Q: The target is an HTH iclR-type domain-containing protein from Candidatus Aenigmatarchaeota archaeon: MGRKKGFDEKKIAAIIEFLYTNQEGVWIRRIARETGMDNHTVTKYIDSLLRPFIEDISLAGESKTMLRVVRLKPFVIEKLAEGRSVQQILKILKLINQPGE

The starting binder is a nanobody, numbered sequentially along its chain: QVQLVESGGGLVQAGDSLRLSCAASGRTFGVLGYGWFRQALGKEREFVAVILLFTNVTYYTDSVKGRFTISRDNAKNTVYLQMNSLKPEDTAVYYCARSRRGVYTGTLYPSEVDYWGQGTQVTVSS

Structure prediction before any mutation:
């Protein structure tokens, strides 16, 4: 988590915590407002570093609104509730997604 | 039944170090962070430090940055405040605090705390 330059661990924490407390899904705009970030910054984190943790539940290409709604994946919510950190969860997700026989 | 029990307070001299402990017990569902506040005589309770459980990210009030370190031990469900280079201005009752709300702007506010400890006195003499 966060070997990439230009990512702030405090912003990561804020986004993850906000999504954990709003598990049904939230607009990107609301994440930005409540965490004190601009929309572009939130989108950057969600579409890059945080991609493995997050799912889109909006149909942006076919929606009459182009608003993105995102939430934590149910698996991630479960592991956070069990007391795992985001770094531990990322390791688990990498193991599950590895190609194999 | 949630309980937060602080320990480790006492009387020390300026320049000394002290480590506070906060043992948390009871239901932990939805907990996002643990922190420390302090209250000097005749003053309001003020934020000192917080550690966020999902990321281990920490925040500190400016007057303690570089001197105090918050940490936790998951196995013991215990949060620590290591206080180095203590000053008479650090004299206060220190309270452990728990939050089920996120910390987005670098400070945990008293209104966001769902449980407080009983407090432990720290007195720093010149």
């Amino acid at each position: 988590m966060g070997r990439k330059k230009g990512f702030d661990e405090k912003k990561i924490a804020a986004i993850i915590e906000f999504l954990y407390t709003n598990q049904e899904g939230v607009w990107i705009r609301r994440i930005a407002r409540e965490t004190g970030m601009d929309n572009h910054t939130v989108t950057k984190y969600i579409d890059s570093l945080l991609r493995p943790f997050i799912e889109d539940i909006s149909l942006a290409g076919e929606s009459k609104t182009m608003l993105r709604v995102v939430r934590l994946k149910p698996f991630v919510i479960e592991k956070l509730a069990e007391g795992r950190s985001v770094q531990q969860i990322l390791k688990i997700l990498k193991l599950i997604n590895q190609p194999g026989e | 039944q949630v309980q937060l029990v602080e320990s480790g307070g006492g009387l020390v001299q300026a320049g000394d170090s002290l480590r506070l402990s906060c043992a948390a017990s009871g239901r932990t569902f939805g907990v996002l962070g643990y922190g420390w506040f302090r209250q000097a005589l005749g003053k309001e309770r003020e934020f000192v430090a917080v550690i966020l459980l999902f990321t281990n990210v920490t925040y500190y009030t400016d007057s303690v940055k570089g001197r105090f370190t918050i940490s936790r031990d998951n196995a013991k469900n215990t949060v620590y405040l290591q206080m180095n280079s203590l000053k008479p201005e650090d004299t206060a009752v220190y309270y452990c605090a728990r939050s089920r709300r996120g910390v987005y702007t670098g400070t945990l506010y008293p209104s966001e705390v769902d449980y407080w400890g009983q407090g432990t006195q720290v007195t720093v003499s010149s």

A: Every structure and binding outcome here is predicted rather than measured.

Q: Do L53R, F54L and V103L together weaken the nanobody's predicted binding?

A: No, they strengthen it. In the binder's CDR2 loop, Leu53 has no steady contact, whereas Arg53 hydrogen-bonds to the backbone of target Leu80. Binder Leu54 keeps the phenylalanine's packing against target Tyr20 and Leu80 and its backbone bond to Val86, and adds Ile16 and Glu17, perhaps because leucine settles in more closely. Binder Thr55 gains target Ile16 and Gln87.

In CDR3, Leu103 only grazes target Glu17, to which Val103 makes a backbone hydrogen bond, and binder Tyr104 trades target Thr35 for Glu17. No substitution can be credited alone, and all three enter the best design so far.

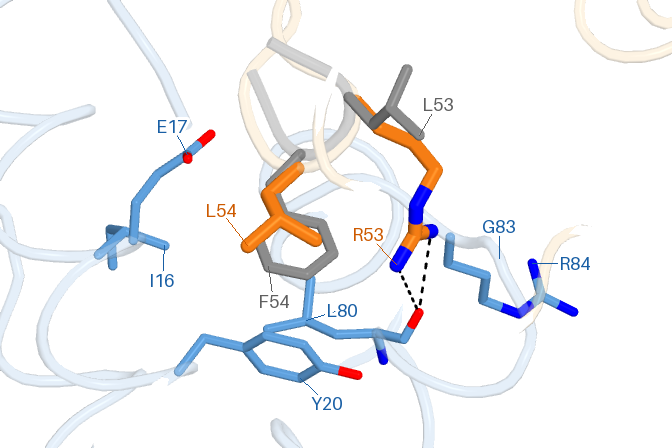
F54L and L53R, with old side chains gray, new ones orange and target residues, including Ile16, Tyr20 and Leu80, blue. Dashes in these pictures mark polar contacts in a single prediction; the description keeps to bonds found in a majority of the models.

Q: Is the L32A variant predicted to bind more strongly than that design?

A: No, it appears to bind far more weakly. Binder Leu32, in CDR1, rests against target Tyr20, and with alanine no reliable complex emerges. A methyl group is probably too short to cover the ring.

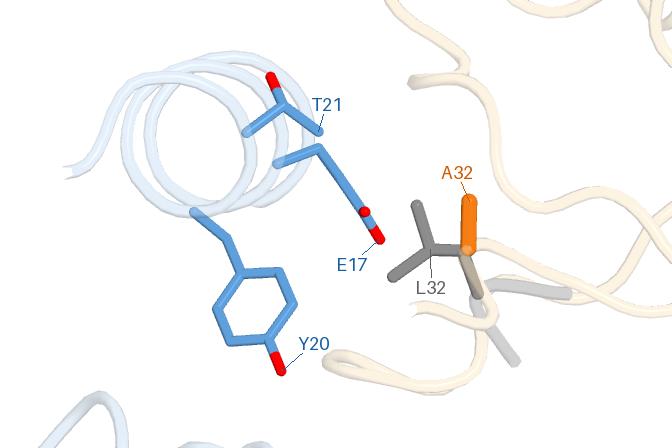
L32A beside target Glu17, Tyr20 and Thr21.

Q: What's the binding verdict on L52I, T58V and G102Q?

A: Unfavorable: much weaker predicted binding. Binder Leu52 lies against target Glu17, while binder Thr58 and Gly102 just brush target Lys10 and Glu17, respectively. The variant cannot be placed confidently. Earlier branching at 52 or bulk at 102 might disturb the fit, but this trial cannot separate the causes.

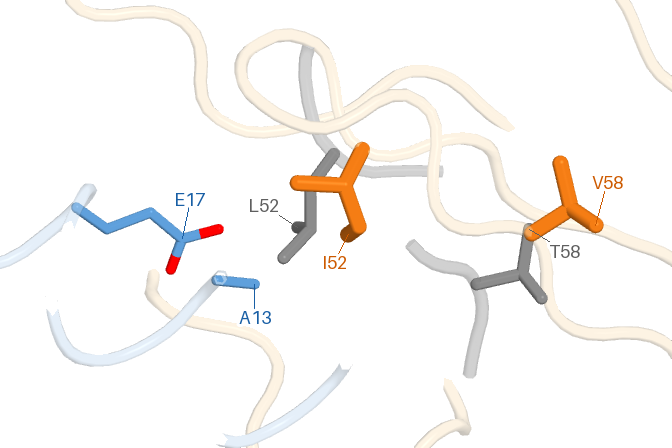
L52I and T58V with target Ala13 and Glu17.

Q: Is my colleague right that T58Q with Y59E binds more poorly than the best design so far?

A: Yes, far more poorly in the prediction. Binder Glu59 packs against target Lys10 as the tyrosine does and adds a salt bridge, but binder Val57 loses that lysine, and position 58 loses its faint touch. An exposed charge pair may be poor compensation for an aromatic ring and the packing around it.

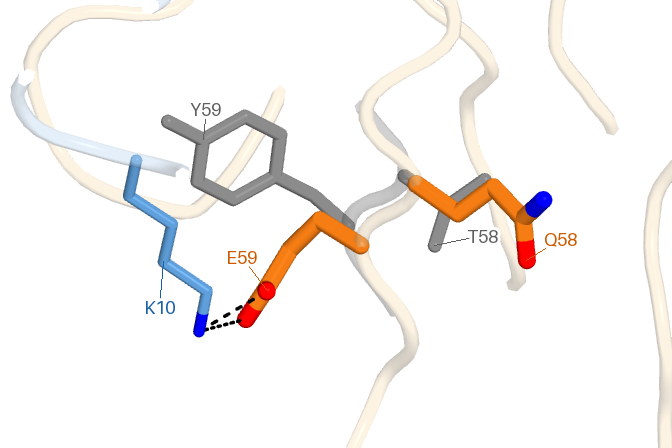
Y59E and T58Q with target Lys10.

Q: Can you tell me whether L52E, L54V and Y104W make this a weaker binder?

A: Yes, a much weaker one is predicted. No dependable pose replaces the packing of binder Leu52 and Leu54, or that of Tyr104, which lies against target Glu17 and Phe18 and hydrogen-bonds to Thr21. Binder Glu52 could repel target Glu17, though the shorter valine or larger tryptophan could also be responsible.

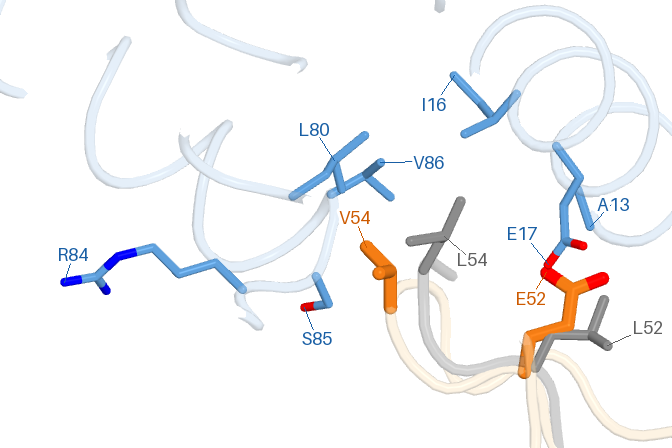
L54V and L52E laid onto the earlier design's pose, near target Ile16, Glu17, Leu80 and Val86.

Q: Is T55E predicted to strengthen binding?

A: No, it appears to weaken it greatly. Binder Thr55 sits against target Ala13, Ile16 and Val86, with a backbone hydrogen bond to Gln87. Glutamate leaves the placement uncertain, plausibly because a longer, charged side chain suits this nonpolar patch badly.

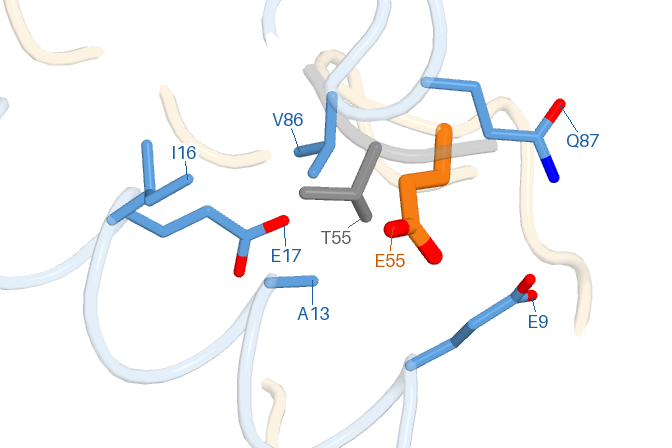
T55E among target Ala13, Ile16, Val86 and Gln87.

Q: What's the verdict on L52K?

A: Unfavorable: weaker predicted binding. Binder Lys52 replaces leucine's packing with a salt bridge to target Glu17, but the pose shifts. Binder Phe29 and Gly30 gain target Ala81, and binder Arg53 gains the backbone of target Gly83. Meanwhile, binder Leu54 and Thr55 lose target Ile16, and Leu54 loses its backbone bond to target Val86. Those central contacts seem to be worth more than the new ones.

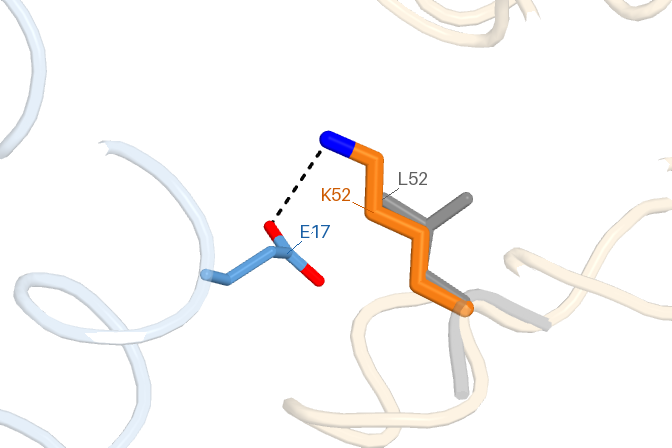
L52K and target Glu17, with the old binder laid onto the new pose.

Q: Does R100D bind more poorly than the best design so far, as my colleague thinks?

A: No, it is predicted to bind more strongly, and it is carried forward. Neither arginine nor aspartate at this CDR3 position steadily touches the target. Elsewhere, binder Arg53 gains packing against target Gly83 and hydrogen bonds to the backbones of Gly83 and Arg84. The charge reversal may act through loop shape or overall electrostatics, but the contacts do not show how.

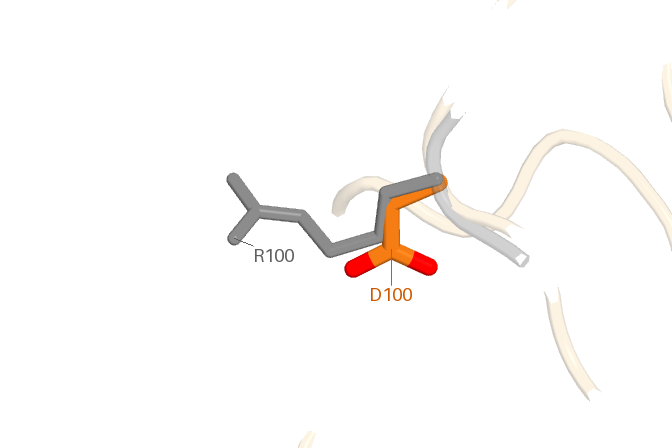
R100D, with no target residue close enough to be drawn.

Q: Would T55S, Y59V and Y104E make a weaker binder?

A: Yes, predicted binding falls sharply, with no trustworthy pose. Each substitution removes packing surface from the binder: the methyl of Thr55 near target Ala13, Ile16 and Val86, the Tyr59 ring on target Lys10, and the Tyr104 ring on target Glu17 and Phe18. Their separate costs are unknown.

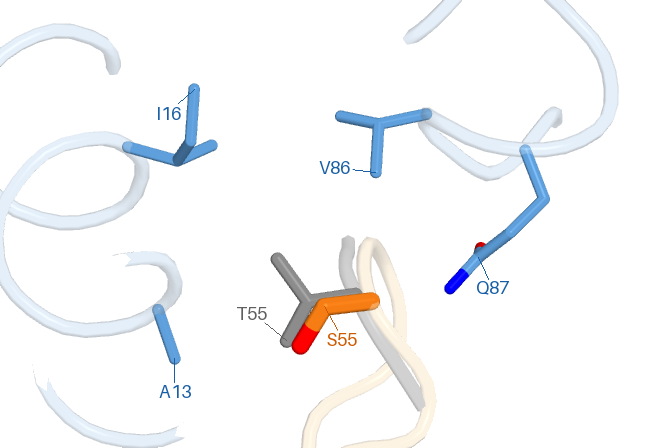
T55S laid onto the earlier design's pose, with target Ala13, Ile16, Val86 and Gln87.

Q: Is Y104H alone predicted to bind more strongly?

A: No, it appears far weaker. Binder His104 keeps none of tyrosine's contacts with target Glu17, Phe18 and Thr21. The backbone bond that binder Leu103 now makes to Glu17 goes too. The smaller, more polar ring probably cannot supply tyrosine's packing or the reach of its hydroxyl.

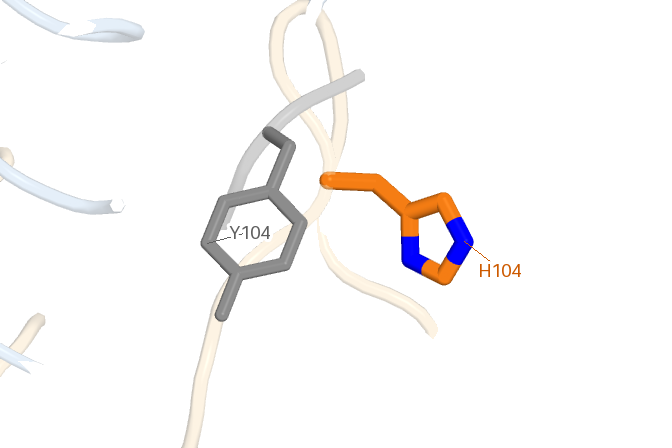
Y104H, with the old binder laid onto the new pose and no target residue near enough to draw.

Q: What's the binding verdict on L54W with Y104W?

A: Unfavorable: much weaker computed binding, and no reliable arrangement. Binder Leu54 fits among target Ile16, Glu17, Tyr20 and Leu80, where an indole may be too large. Binder Trp104 also lacks the hydroxyl that tyrosine can offer target Thr21. Either could cause the loss.

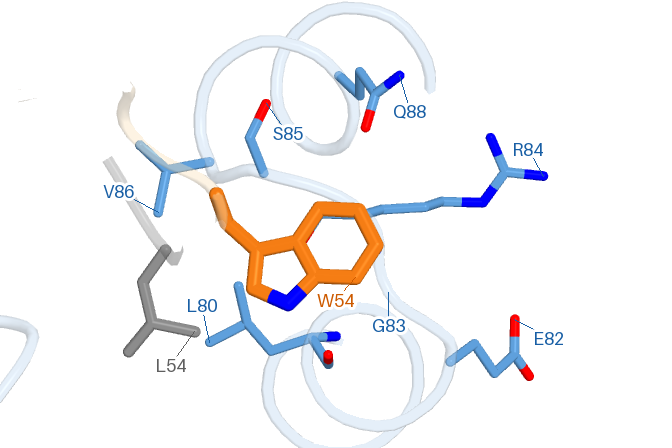
L54W laid onto the earlier design's pose, near target Leu80, Gly83 and Val86.

Q: My colleague expects G33S with Y59W to bind more poorly than the best design so far. Is that so?

A: No, predicted binding is stronger, and both substitutions are kept. Binder position 33 has no steady target contact before or after, while Trp59 lies against target Lys10 as tyrosine does. The broader ring may cover more of the lysine, or serine may steady CDR1, but the contacts do not settle which matters.

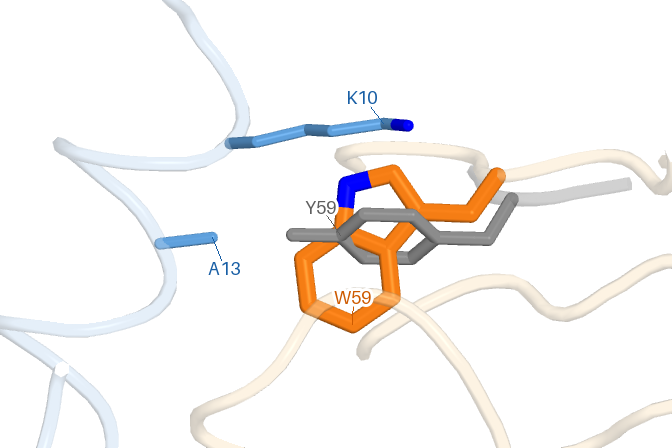
Y59W beside target Lys10 and Ala13.

Q: Do G102Y and Y104W weaken this new design?

A: Yes, greatly, according to the prediction, and the pose becomes uncertain. Binder Gly102 skims target Glu17 and Thr21, so a ring there could crowd them. Replacing binder Tyr104 may also spoil its fit against those residues and target Phe18. Tryptophan at 104 is not isolated here, so its share is unclear.

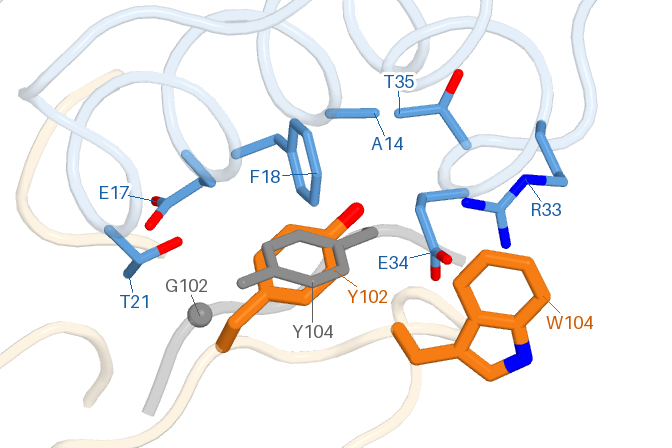
Y104W and G102Y with target Glu17, Phe18 and Thr21.

Q: Is the variant with F29Q and L54I predicted to bind more strongly?

A: No, it appears to bind much more weakly and has no convincing placement. Binder Phe29 only grazes target Ala81, whereas binder Leu54 is closely surrounded. Isoleucine branches nearer the backbone and may fit poorly between target Ile16, Tyr20 and Leu80, although Phe29 could also matter to its own loop's shape.

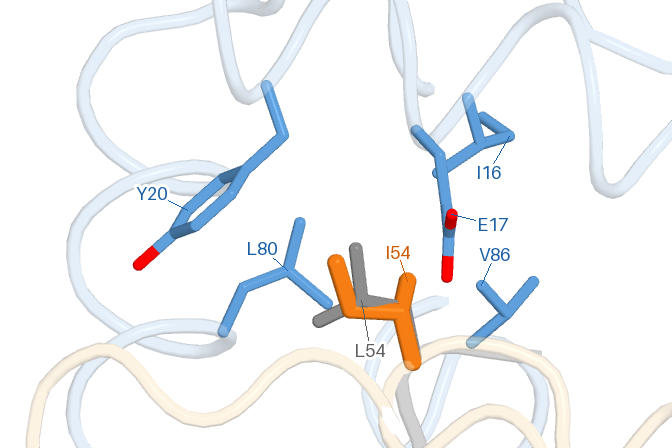
L54I among target Ile16, Glu17, Tyr20, Leu80 and Val86.

Q: What's the verdict on F29S, R53A and T55R?

A: Unfavorable: far weaker predicted binding, without a dependable complex. Binder Ala53 cannot make arginine's side-chain bonds to the backbones of target Leu80 and Gly83. Binder Arg55 brings bulk and charge to target Ala13, Ile16 and Val86, echoing T55E, and binder Ser29 removes the ring near target Ala81. Any of these may contribute.

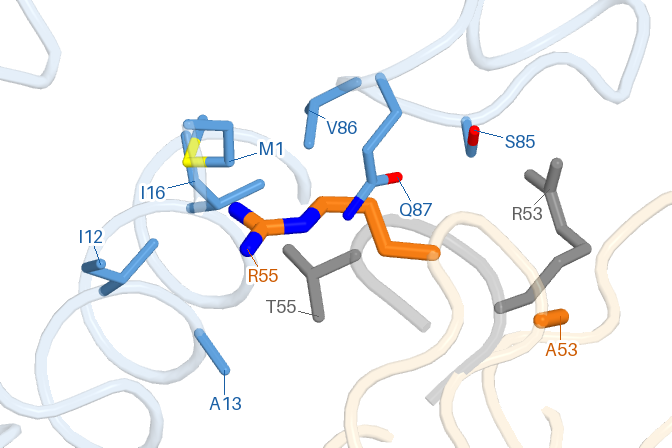
T55R and R53A laid onto the earlier design's pose, with target Ala13, Ile16, Val86 and Gln87.

Q: Is it true, as my colleague thinks, that L52P binds more poorly?

A: Yes, it is modelled as far weaker, with its position on the target unresolved. Proline removes binder Leu52's reach toward target Glu17 and constrains the backbone, which could distort the CDR2 stretch that follows.

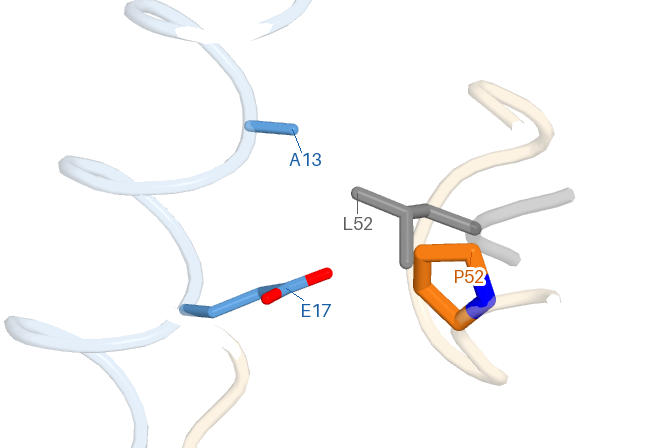
L52P near target Ala13 and Glu17.

Q: Can you tell me if L32D makes a weaker binder?

A: Yes, a far weaker one in the prediction, with no credible pose. Aspartate is short and charged, a poor stand-in for binder Leu32 against target Tyr20. Together with L32A, this suggests that the ring needs a sizeable nonpolar partner.

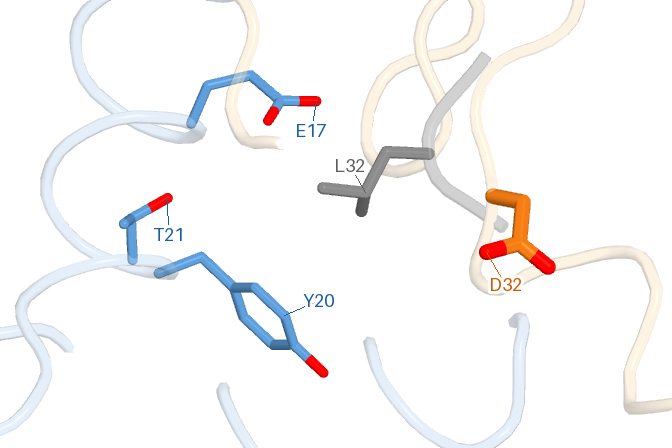
L32D beside target Glu17, Tyr20 and Thr21.

Q: Are L52Y and R53V together predicted to strengthen binding?

A: No, they appear to weaken it severely, and the binder cannot be placed reliably. Tyrosine may be too bulky where binder Leu52 meets target Glu17. Valine cannot reproduce binder Arg53's hydrogen bonds to the backbones of target Leu80 and Gly83.

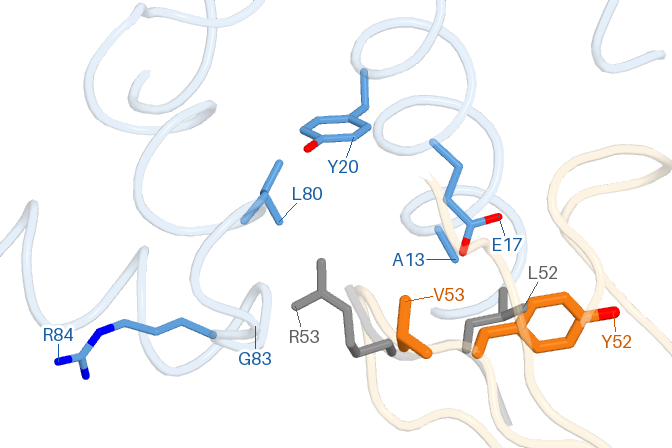
R53V and L52Y with target Glu17, Tyr20, Leu80 and Gly83.

Q: What's the binding verdict on N56D with Y104P?

A: Unfavorable: much weaker predicted binding. Binder position 56 switches its hydrogen bond from target Gln87 to Ser85, and binder Pro104 loses target Glu17, Phe18 and Thr21. Binder Arg72 and Asn74 pick up target Gly83, but binder Leu32 and Leu52 come off target Tyr20 and Glu17. The gains on the target's loop seem unable to repay the losses along its helix.

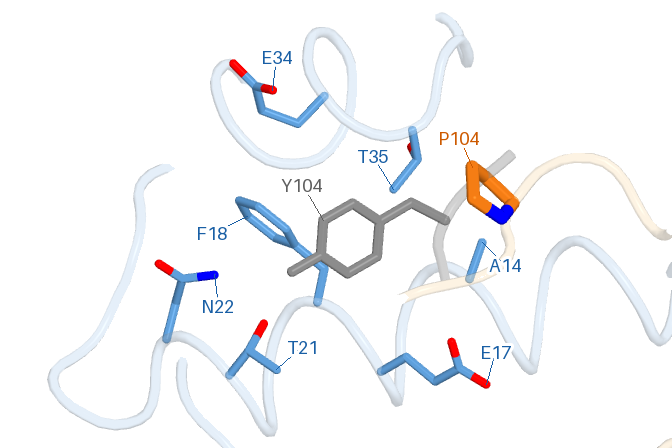
Y104P with target Ala14, Glu17, Phe18 and Thr21.

Q: Which design is best overall?

A: The one carrying G33S, L53R, F54L, Y59W, R100D and V103L. It is predicted to bind far better than the start, with a confidently modelled interface: QVQLVESGGGLVQAGDSLRLSCAASGRTFGVLSYGWFRQALGKEREFVAVILRLTNVTWYTDSVKGRFTISRDNAKNTVYLQMNSLKPEDTAVYYCARSDRGLYTGTLYPSEVDYWGQGTQVTVSS

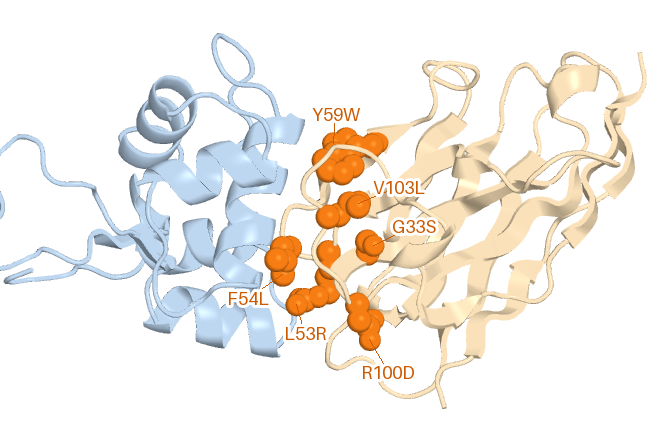
The final complex, with the target pale blue, the binder pale orange and side chains that differ from the start as orange spheres.

Q: What does this target want from a binder?

A: The predictions favor a closely fitted CDR2, supported by CDR1 and CDR3. At its center, binder Leu54 packs among target Ile16, Glu17, Tyr20 and Leu80 and pairs with the backbone of Val86, while the binder's small, uncharged Thr55 meets target Ala13, Ile16 and Val86. Leucines at binder positions 32 and 52 cover target Tyr20 and Glu17, and binder Val57 lies against target Glu9 and Ala13.

Around this packing, they favor hydrogen bonds from binder Arg53 to the backbones of target Leu80 and Gly83, and from binder Asn56 to target Gln87. They also favor a broad aromatic at 59 against target Lys10, and tyrosine at 104 to pack against target Glu17 and Phe18 while bonding to Thr21. Aspartate is preferred to arginine at 100, despite making no steady contact.

They disfavor shrinking binder Leu32, replacing Tyr104, putting proline at 52, or adding charge at 32, 52 or 55. Valine, isoleucine and tryptophan at 54 also fare badly, though only in combination with other substitutions. Variants with new salt bridges to target Lys10 or Glu17 lose packing and predicted strength, so the predictions favor preserving fit over pairing those charges.